A tyrosine flanked by two glutamates stands out at this site on a gamma-glutamylcyclotransferase AIG2-like domain-containing protein from Deferribacterales. The binder is a nanobody. Nothing here has been assayed: all structures and all effects on binding are model predictions.

Target: MIIFVYGTLMKGFSGHNEYLTGKEPEAKGYIKGELFHLPEGYPIAIENSVSEVYGEIYCVTEESLFRIREYEDIDEADPLYIEKAVKVYTDREVVQAAVFLASKRYEKQIREKGVPVLSGRWRDFIL

Starting nanobody: DVQLQASGGGSVQAGGSLRLSCVASQNLTRFQKVGWYRQVPGSQRERVALIVSRLLIIAGSVEGRFTISRDNAKNSIYLQMNNLKPEDSAVYYCRARTLKKYWGQGTQVTVSS

Computed backbone of the complex, before any changes:
């Protein structure tokens, strides 16, 4: 199973240490969207054609993906994050991957209360 | 080692209000998500309301009636429940989350017609 991550699941962050322990990214790339930082800790991307959100591609087991989905509260009603298959653009190819993105229900709050990450690169933003 | 203590439940007639409180044994700012879930016997716990950063994540079934808030100075999370309905009867649990989930013991809310 192929996922694209752009926040705390990236290598060197706490989510990676917990859910992707010891794994290296298969590739780096970006999706189309706008990136926001939620103060006190982590990002959320709104999918659209406006900008780019940079991150890492991982091949994961069904068990790892189950644990990640549980962490993201995907199965709850009206969840903050939704899981969607999208195109990820790498330097060599376009890859279909699952990504955790903002639900449309919360976009207004995210734009009002989040901090825009104009570069689309959360690692650089929080460093 | 995180303890969460929920209180404020009770019995109320339909249309009434209750305010739930949850006090954490540690600084609330260490948690990425804090909020309230409820459970009716025989069902899974369902999310009622969460605070994620500054975002308020509220179940559609209680939107407009319930309000979640927190007071970091008192390490407390609150659920103001207005216009209560019999279907809101449940055990209410507070949850705080980092990578690991911490649950309080529940507080019973009973709404009579």

Numbering runs sequentially along each chain, not by an antibody scheme. The tyrosine is the target's Tyr71. Every replacement is in the binder, and each step modifies the reference, the best design so far, beginning with the starting nanobody.

## Step 1: Ser53Arg/Leu99Ile

Swap in Ser53Arg/Leu99Ile and the binder is predicted to end up far weaker. In the reference, Ser53 of CDR2 lies against the target's Leu38 and hydrogen bonds to Glu40 and the Pro39 backbone, while Leu99 of CDR3 meets the target's Ser14, Glu18 and Tyr71. The variant has no reliable placement. Arginine may be too bulky for the serine's spot, but this pair cannot separate the two effects.

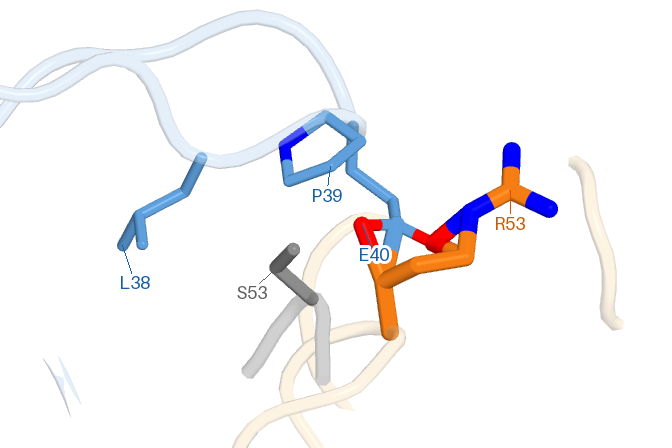
Ser53Arg beside the target's Leu38, Pro39 and Glu40, with the old side chain gray, the new one orange and target residues blue. The close-ups each come from a single predicted structure, whose polar contacts are dashed; a bond that most other predictions lack is treated as absent in the text.

## Step 2: Leu55Thr/Leu56Tyr

The Leu55Thr/Leu56Tyr variant is expected to bind much less avidly than the reference. In CDR2, Leu55 nestles among the target's Leu38, Leu80, Gln109, Ile110 and Lys113, and Leu56 hydrogen bonds to Gln109 through its backbone. No dependable complex emerges. A shorter, polar threonine plausibly fills this largely hydrophobic patch poorly, though the tyrosine may contribute.

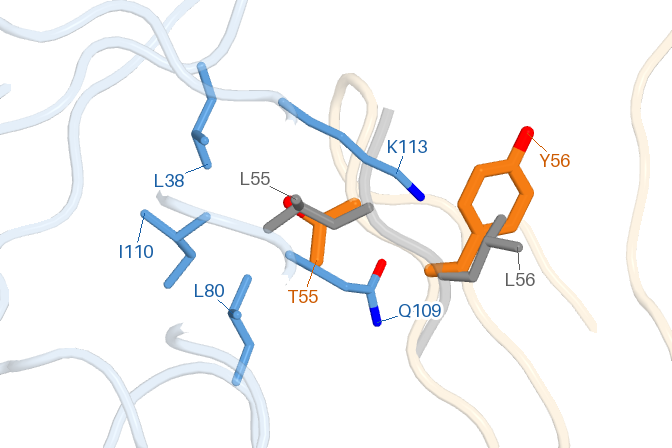
Leu55Thr/Leu56Tyr laid onto the earlier pose, with the target's Leu38, Leu80, Gln109, Ile110 and Lys113.

## Step 3: Leu56Lys/Leu99Ile

The predicted interface of Leu56Lys/Leu99Ile is worse than that of the reference. Lys56 keeps the backbone bond to the target's Gln109, but Ile99 retains only Glu18, losing Ser14 and Tyr71. Branching closer to the backbone may shorten its reach. Since Ile99 still permits a bound pose here, suspicion for step 1 falls more on Arg53.

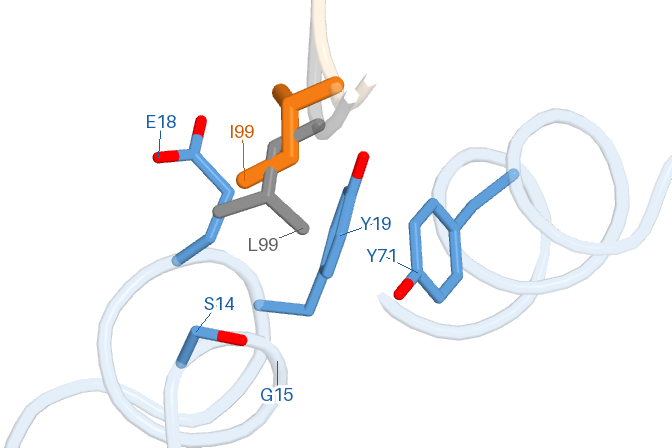
Leu99Ile near the target's Ser14, Glu18, Tyr19 and Tyr71.

## Step 4: Ser53Leu/Leu99Lys

The affinity of Ser53Leu/Leu99Lys is estimated to be far lower than that of the reference. Its position on the target is uncertain, so new contacts cannot be read. Leucine lacks the hydroxyl of Ser53, and lysine puts a charge where Leu99 rests against the target's Tyr71. Either could be responsible.

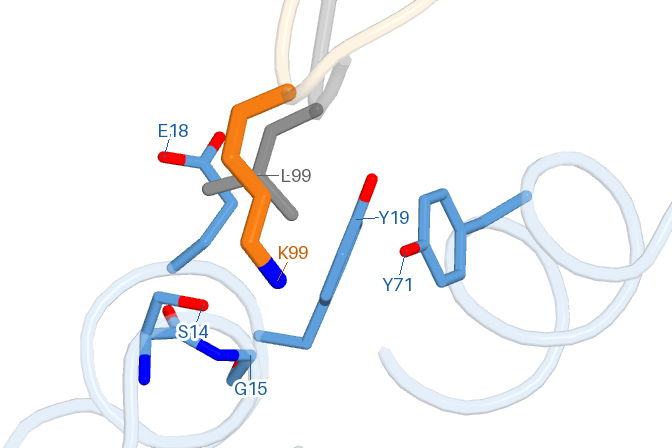
Leu99Lys laid onto the earlier pose, near the target's Ser14, Glu18, Tyr19 and Tyr71.

## Step 5: Ser53Met/Leu55Val

Ser53Met/Leu55Val is expected to render the binder much less potent at binding. Again no trustworthy pose forms. Both original residues touch the target's Leu38, and enlarging one while shortening the other may spoil that fit. Every larger residue tried at binder position 53 has fared badly, though always with a second replacement.

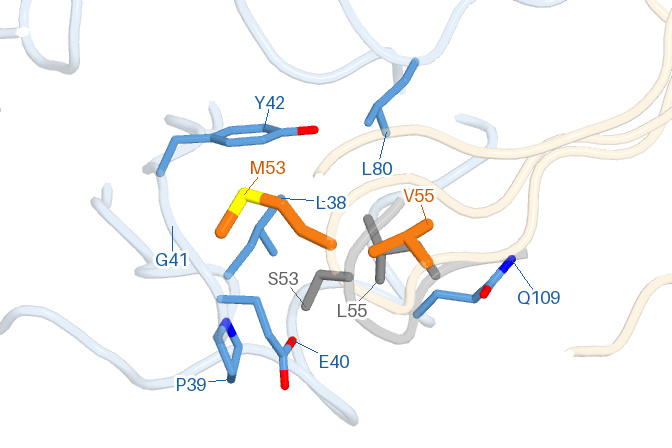
Ser53Met/Leu55Val laid onto the earlier pose, with the target's Leu38, Pro39, Glu40, Tyr42, Leu80 and Gln109.

## Step 6: Arg54Val/Ile57Leu

When Arg54Val/Ile57Leu is introduced into the reference, predicted binding improves. In CDR2, Val54 keeps the arginine's contacts with the target's Pro39 and Lys113, including the backbone bond to Lys113. Removing a positive charge beside that lysine may help. Leu57 stays against the target's Tyr106 but leaves Leu80, and the binder's framework Arg47 gains a hydrogen bond to Tyr106. A few contacts elsewhere lapse, and neither replacement can be credited alone. This variant becomes the reference.

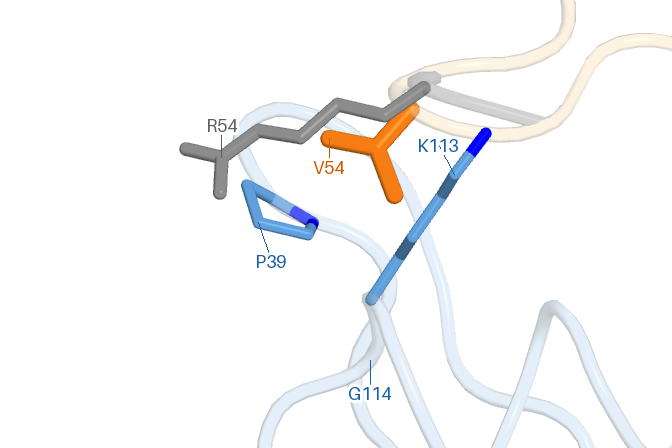
Arg54Val beside the target's Pro39, Lys113 and Gly114.

## Step 7: Leu57Val

Swap in Leu57Val and the binder is predicted to bind much like the reference. Val57 touches the target's Leu80 as well as Tyr106. The binder's Arg97 and Lys101 gain salt bridges to the target's Glu70, while its Arg47–Tyr106 and Arg95–Glu76 links to the target go. Gains and losses may cancel, and Leu57 stays.

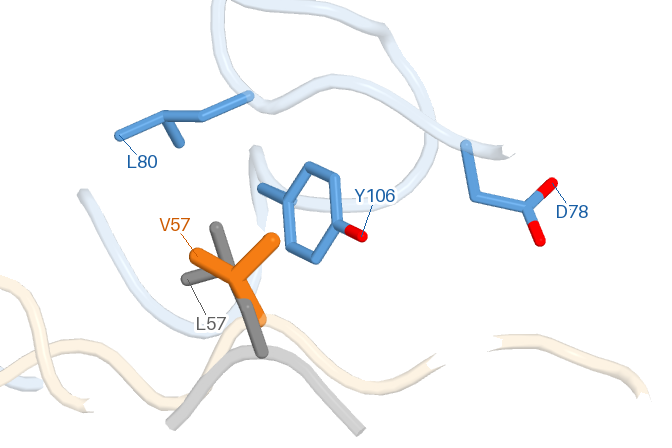
Leu57Val with the target's Asp78, Leu80 and Tyr106.

## Step 8: Leu55Gln/Leu99Tyr

The Leu55Gln/Leu99Tyr variant is expected to bind far less avidly than the reference. It cannot be placed with confidence. Glutamine brings a polar amide to the target's Leu38, Leu80 and Ile110, where Leu55 offers only hydrocarbon. Tyrosine may also crowd the space Leu99 occupies by the target's Glu18 and Tyr71.

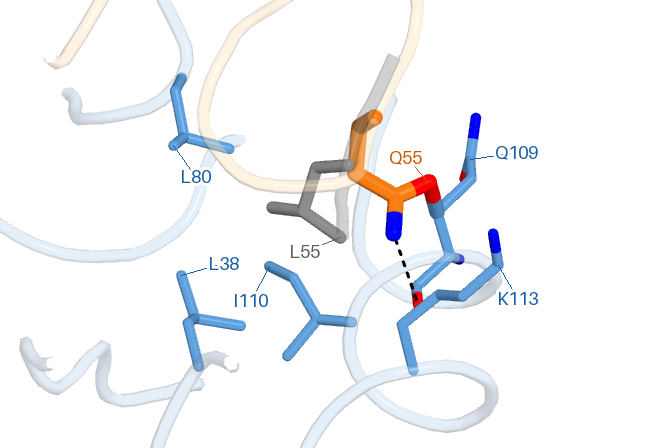
Leu55Gln among the target's Leu38, Leu80, Gln109, Ile110 and Lys113.

## Step 9: Ser53Pro

For Ser53Pro, the modelled interface is far worse than that of the reference. Serine contacts the target's Leu38 and hydrogen bonds to the Pro39 backbone, whereas proline only grazes Pro39 and Glu40. Proline cannot donate a hydrogen bond and constrains the loop, either of which could explain the loss. This lone replacement shows that position 53 is sensitive in its own right.

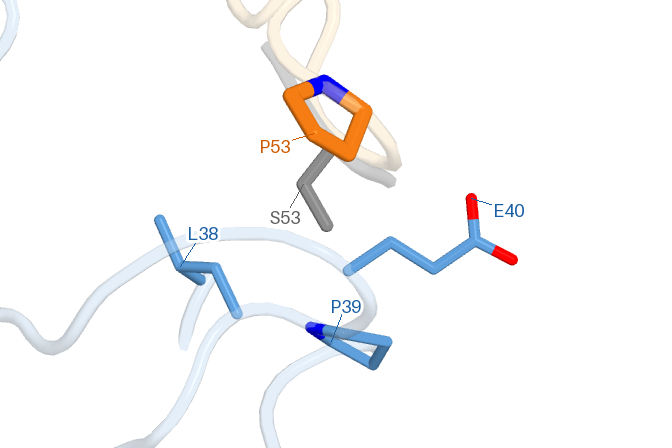
Ser53Pro beside the target's Leu38, Pro39 and Glu40.

## Step 10: Gln32Arg/Thr98Asp

The Gln32Arg/Thr98Asp variant's affinity is estimated to be higher than that of the reference. In CDR1, Arg32 keeps the glutamine's packing against the target's Tyr42 and adds a hydrogen bond to Tyr71. In CDR3, Asp98 only brushes Tyr71, as threonine did, while the binder's Arg97 and Lys101 gain salt bridges to the target's Glu70. A long, positive side chain should suit this aromatic, acidic area, but the two replacements are not tested apart. Both enter the reference.

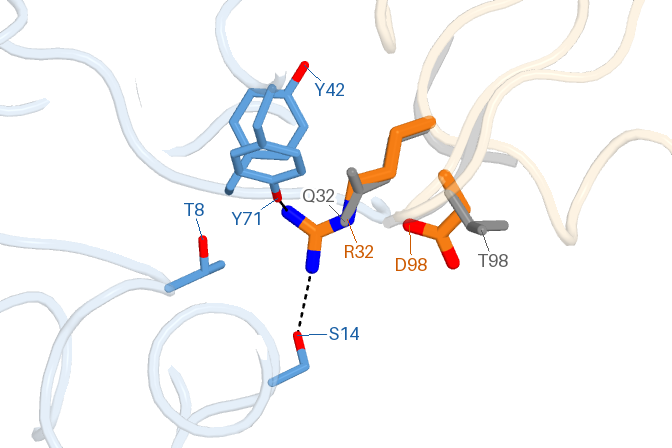
Gln32Arg/Thr98Asp with the target's Thr8, Ser14, Tyr42 and Tyr71.

## Step 11: Leu57Ile

Leu57Ile is predicted to make the binder less potent at binding. In the current reference Leu57 touches the target's Leu80 and Tyr106, and isoleucine does the same. Elsewhere, hydrogen bonds appear to the target's Tyr42 and Tyr71, while the binder's Arg47, Arg95 and Leu99 lose links to Tyr106, Glu76 and Tyr19, respectively. Valine also lost the first two without a net cost, so the contacts do not clearly explain the decline. Leu57 stays.

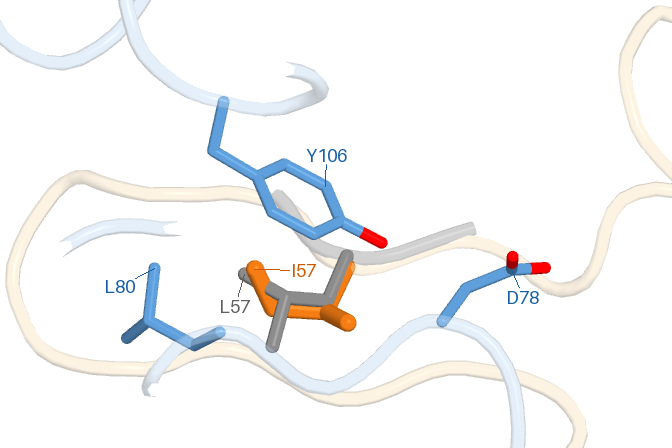
Leu57Ile with the target's Asp78, Leu80 and Tyr106.

## Step 12: Arg32Ser/Arg97Ile

When Arg32Ser/Arg97Ile is introduced, computed binding declines. Ser32 still meets the target's Tyr42 but no longer bonds to Tyr71. In CDR3, Arg97 lies against the target's Tyr71 and forms salt bridges with Glu70 and Asp73, whereas Ile97 scarcely reaches Asp73. The binder's Lys101 picks up Asp73 and the Glu70 backbone, apparently not enough to offset the combined change.

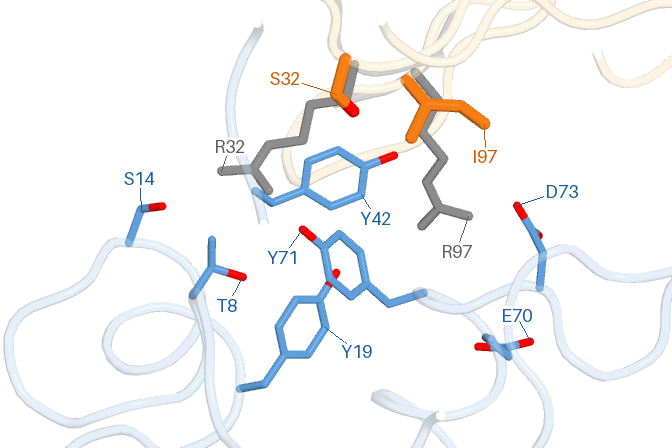
Arg32Ser/Arg97Ile with the target's Tyr42, Glu70, Tyr71 and Asp73.

## Step 13: Leu55Val/Arg97Ile

Swap in Leu55Val/Arg97Ile and the expected result is a weaker binder. Val55 touches the target's Tyr106 and Gln109, giving up Leu38, Leu80 and Ile110, which suggests it is too short to span the patch. Ile97 again loses the arginine's salt bridges, and the binder's Arg95 loses its own to the target's Asp73. A pose survives with Val55, hinting that Met53 contributed in step 5.

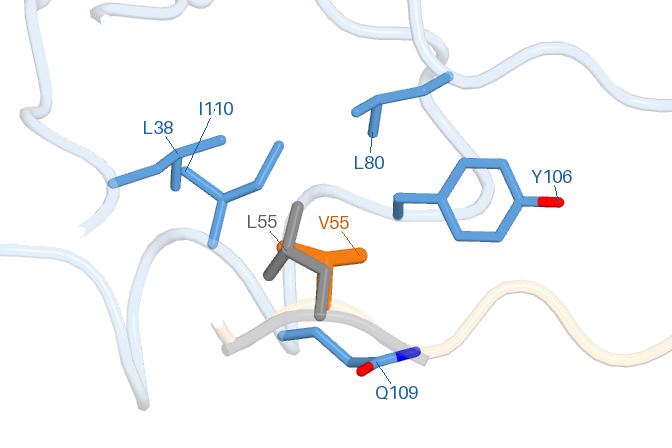
Leu55Val with the target's Leu38, Leu80, Tyr106, Gln109 and Ile110.

## Step 14: Arg32Asn/Leu56His

The Arg32Asn/Leu56His variant is predicted to bind less avidly than the reference. Asn32 keeps the contact with the target's Tyr42 but, like serine, drops the hydrogen bond to Tyr71. His56 preserves the backbone bond to the target's Gln109. The visible loss points to the shorter side chain at 32, without clearing the histidine.

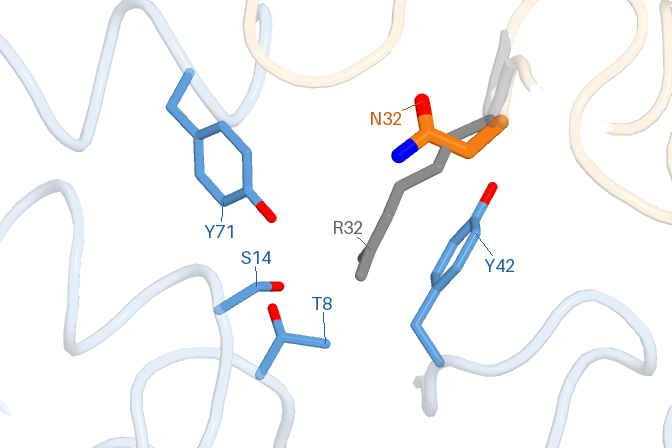
Arg32Asn with the target's Thr8, Ser14, Tyr42 and Tyr71.

## Step 15: Lys33Ile/Leu55Gly

With Lys33Ile/Leu55Gly, the predicted interface is much worse than that of the reference. No convincing bound arrangement remains. Isoleucine cannot form the salt bridge from Lys33 in CDR1 to the target's Asp73, and glycine leaves no side chain for the patch around the target's Leu38, Leu80 and Ile110. Their shares of the loss are unknown.

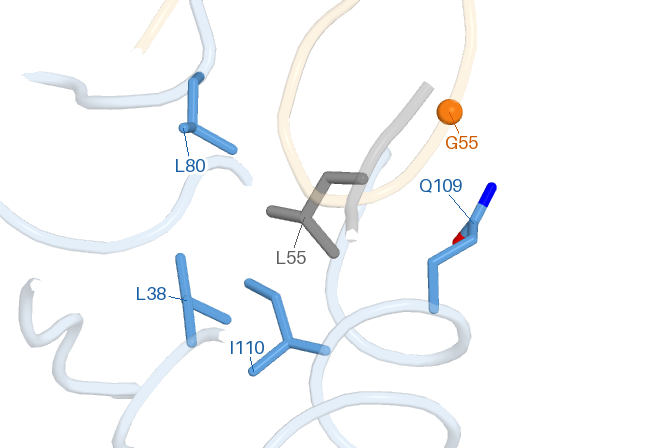
Leu55Gly with the target's Leu38, Leu80, Gln109 and Ile110.

## Step 16: Val52Ala

The affinity of Val52Ala is estimated to be higher than that of the reference. Val52 in CDR2 rests against the target's Leu80, while alanine only skims Leu80 and Tyr42. Other binder residues gain: Arg32 hydrogen bonds to the target's Thr8 and, through its backbone, to Tyr42, and Ser53 now lies against Tyr42. Val54 loses its backbone bond to the target's Lys113. The smaller side chain probably lets the loops settle closer around Tyr42. Ala52 is carried forward.

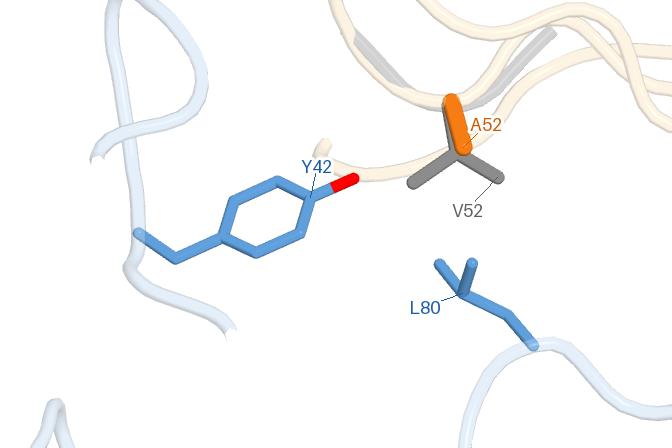
Val52Ala beside the target's Tyr42 and Leu80.

## Step 17: Arg97Ser

Arg97Ser leaves the binder neither more nor less potent at binding, by prediction. The arginine's contacts with the target's Glu70, Tyr71 and Asp73 vanish, and serine makes no lasting ones. The binder's Lys101 may compensate, trading its Glu70 salt bridge for one with Asp73 and a bond to the Glu70 backbone. The losses in steps 12 and 13 may therefore owe more to the partner replacements, or to isoleucine itself. The reference keeps Arg97.

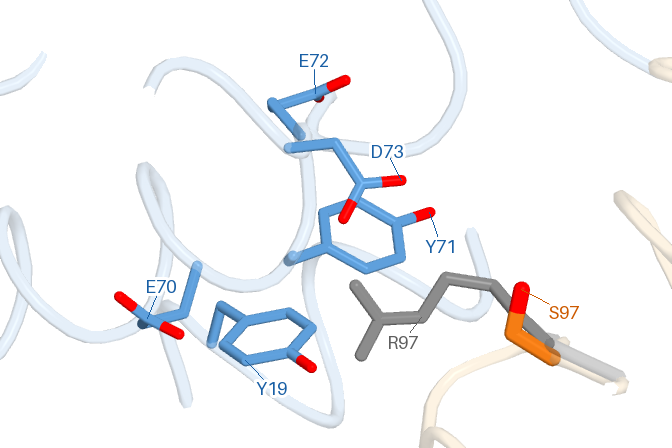
Arg97Ser with the target's Glu70, Tyr71, Glu72 and Asp73.

## Step 18: Val54Gly

When Val54Gly is introduced, predicted binding declines sharply. Gly54 exchanges packing against the target's Lys113 for a backbone hydrogen bond to it. Despite some new contacts elsewhere, the binder's Ser53 loses its bond to the target's Pro39, and Arg32 loses those to Thr8 and Tyr42. Glycine may loosen CDR2, which both valine and arginine would hold more firmly.

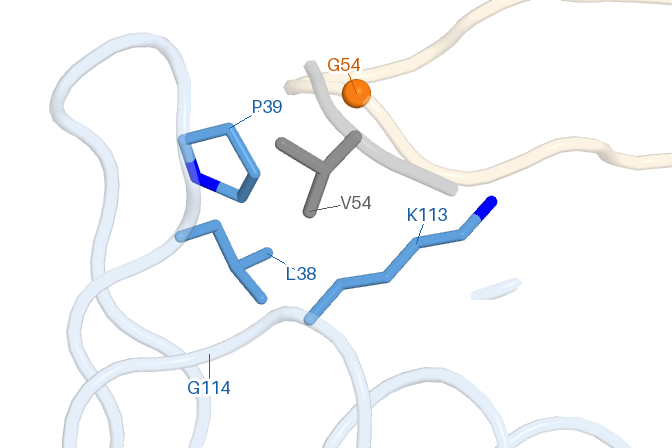
Val54Gly with the target's Leu38, Pro39, Lys113 and Gly114.

## The final design

The best design is the reference set in step 16, Gln32Arg/Val52Ala/Arg54Val/Ile57Leu/Thr98Asp. It is predicted to bind far better than the starting nanobody, with a confidently modelled interface.

Final nanobody: DVQLQASGGGSVQAGGSLRLSCVASQNLTRFRKVGWYRQVPGSQRERVALIASVLLLIAGSVEGRFTISRDNAKNSIYLQMNNLKPEDSAVYYCRARDLKKYWGQGTQVTVSS

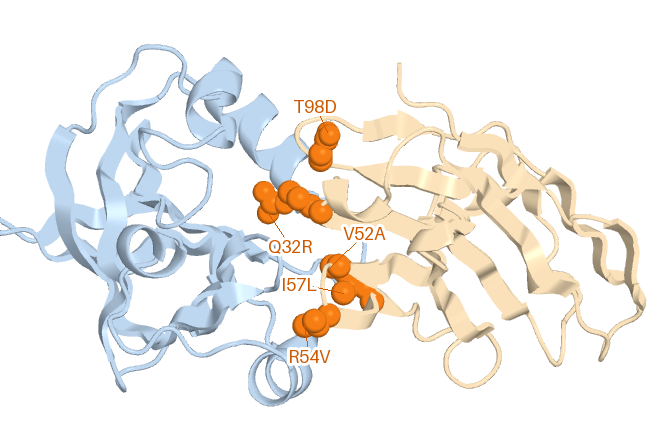
The final complex, with the target pale blue, the binder pale orange and side chains that differ from the start as orange spheres.

## What this target wants

The predictions favor a closely fitted CDR2. Binder position 53 does best as serine, bonded to the target's Pro39 backbone, and 55 as leucine, spanning the target's Leu38, Leu80, Gln109 and Ile110. Alanine beats valine at 52, and valine suits 54, against the target's Lys113. At 57, beside the target's Tyr106, leucine is matched by valine in one background and beats isoleucine in another.

Around the target's Tyr71 and the acidic stretch from Glu70 to Glu76, the predictions favor positive side chains. The binder's Arg32 reaches Thr8, Tyr42, Tyr71 and Glu72, while its Lys33, Arg47, Arg95 and Lys101 supply further salt bridges. Arg97, for all its contacts, can give way to serine. The binder's Leu99 covers the target's Ser14, Glu18 and Tyr71.

The clearest things to avoid in the binder are proline at 53, glycine at 54 and, less severely, isoleucine at 57. Bulk at 53, shorter or polar residues at 55, short residues at 32, isoleucine at 33 or 97, and the alternatives tried at 56 and 99 also accompany weaker predicted binding, though only in paired replacements.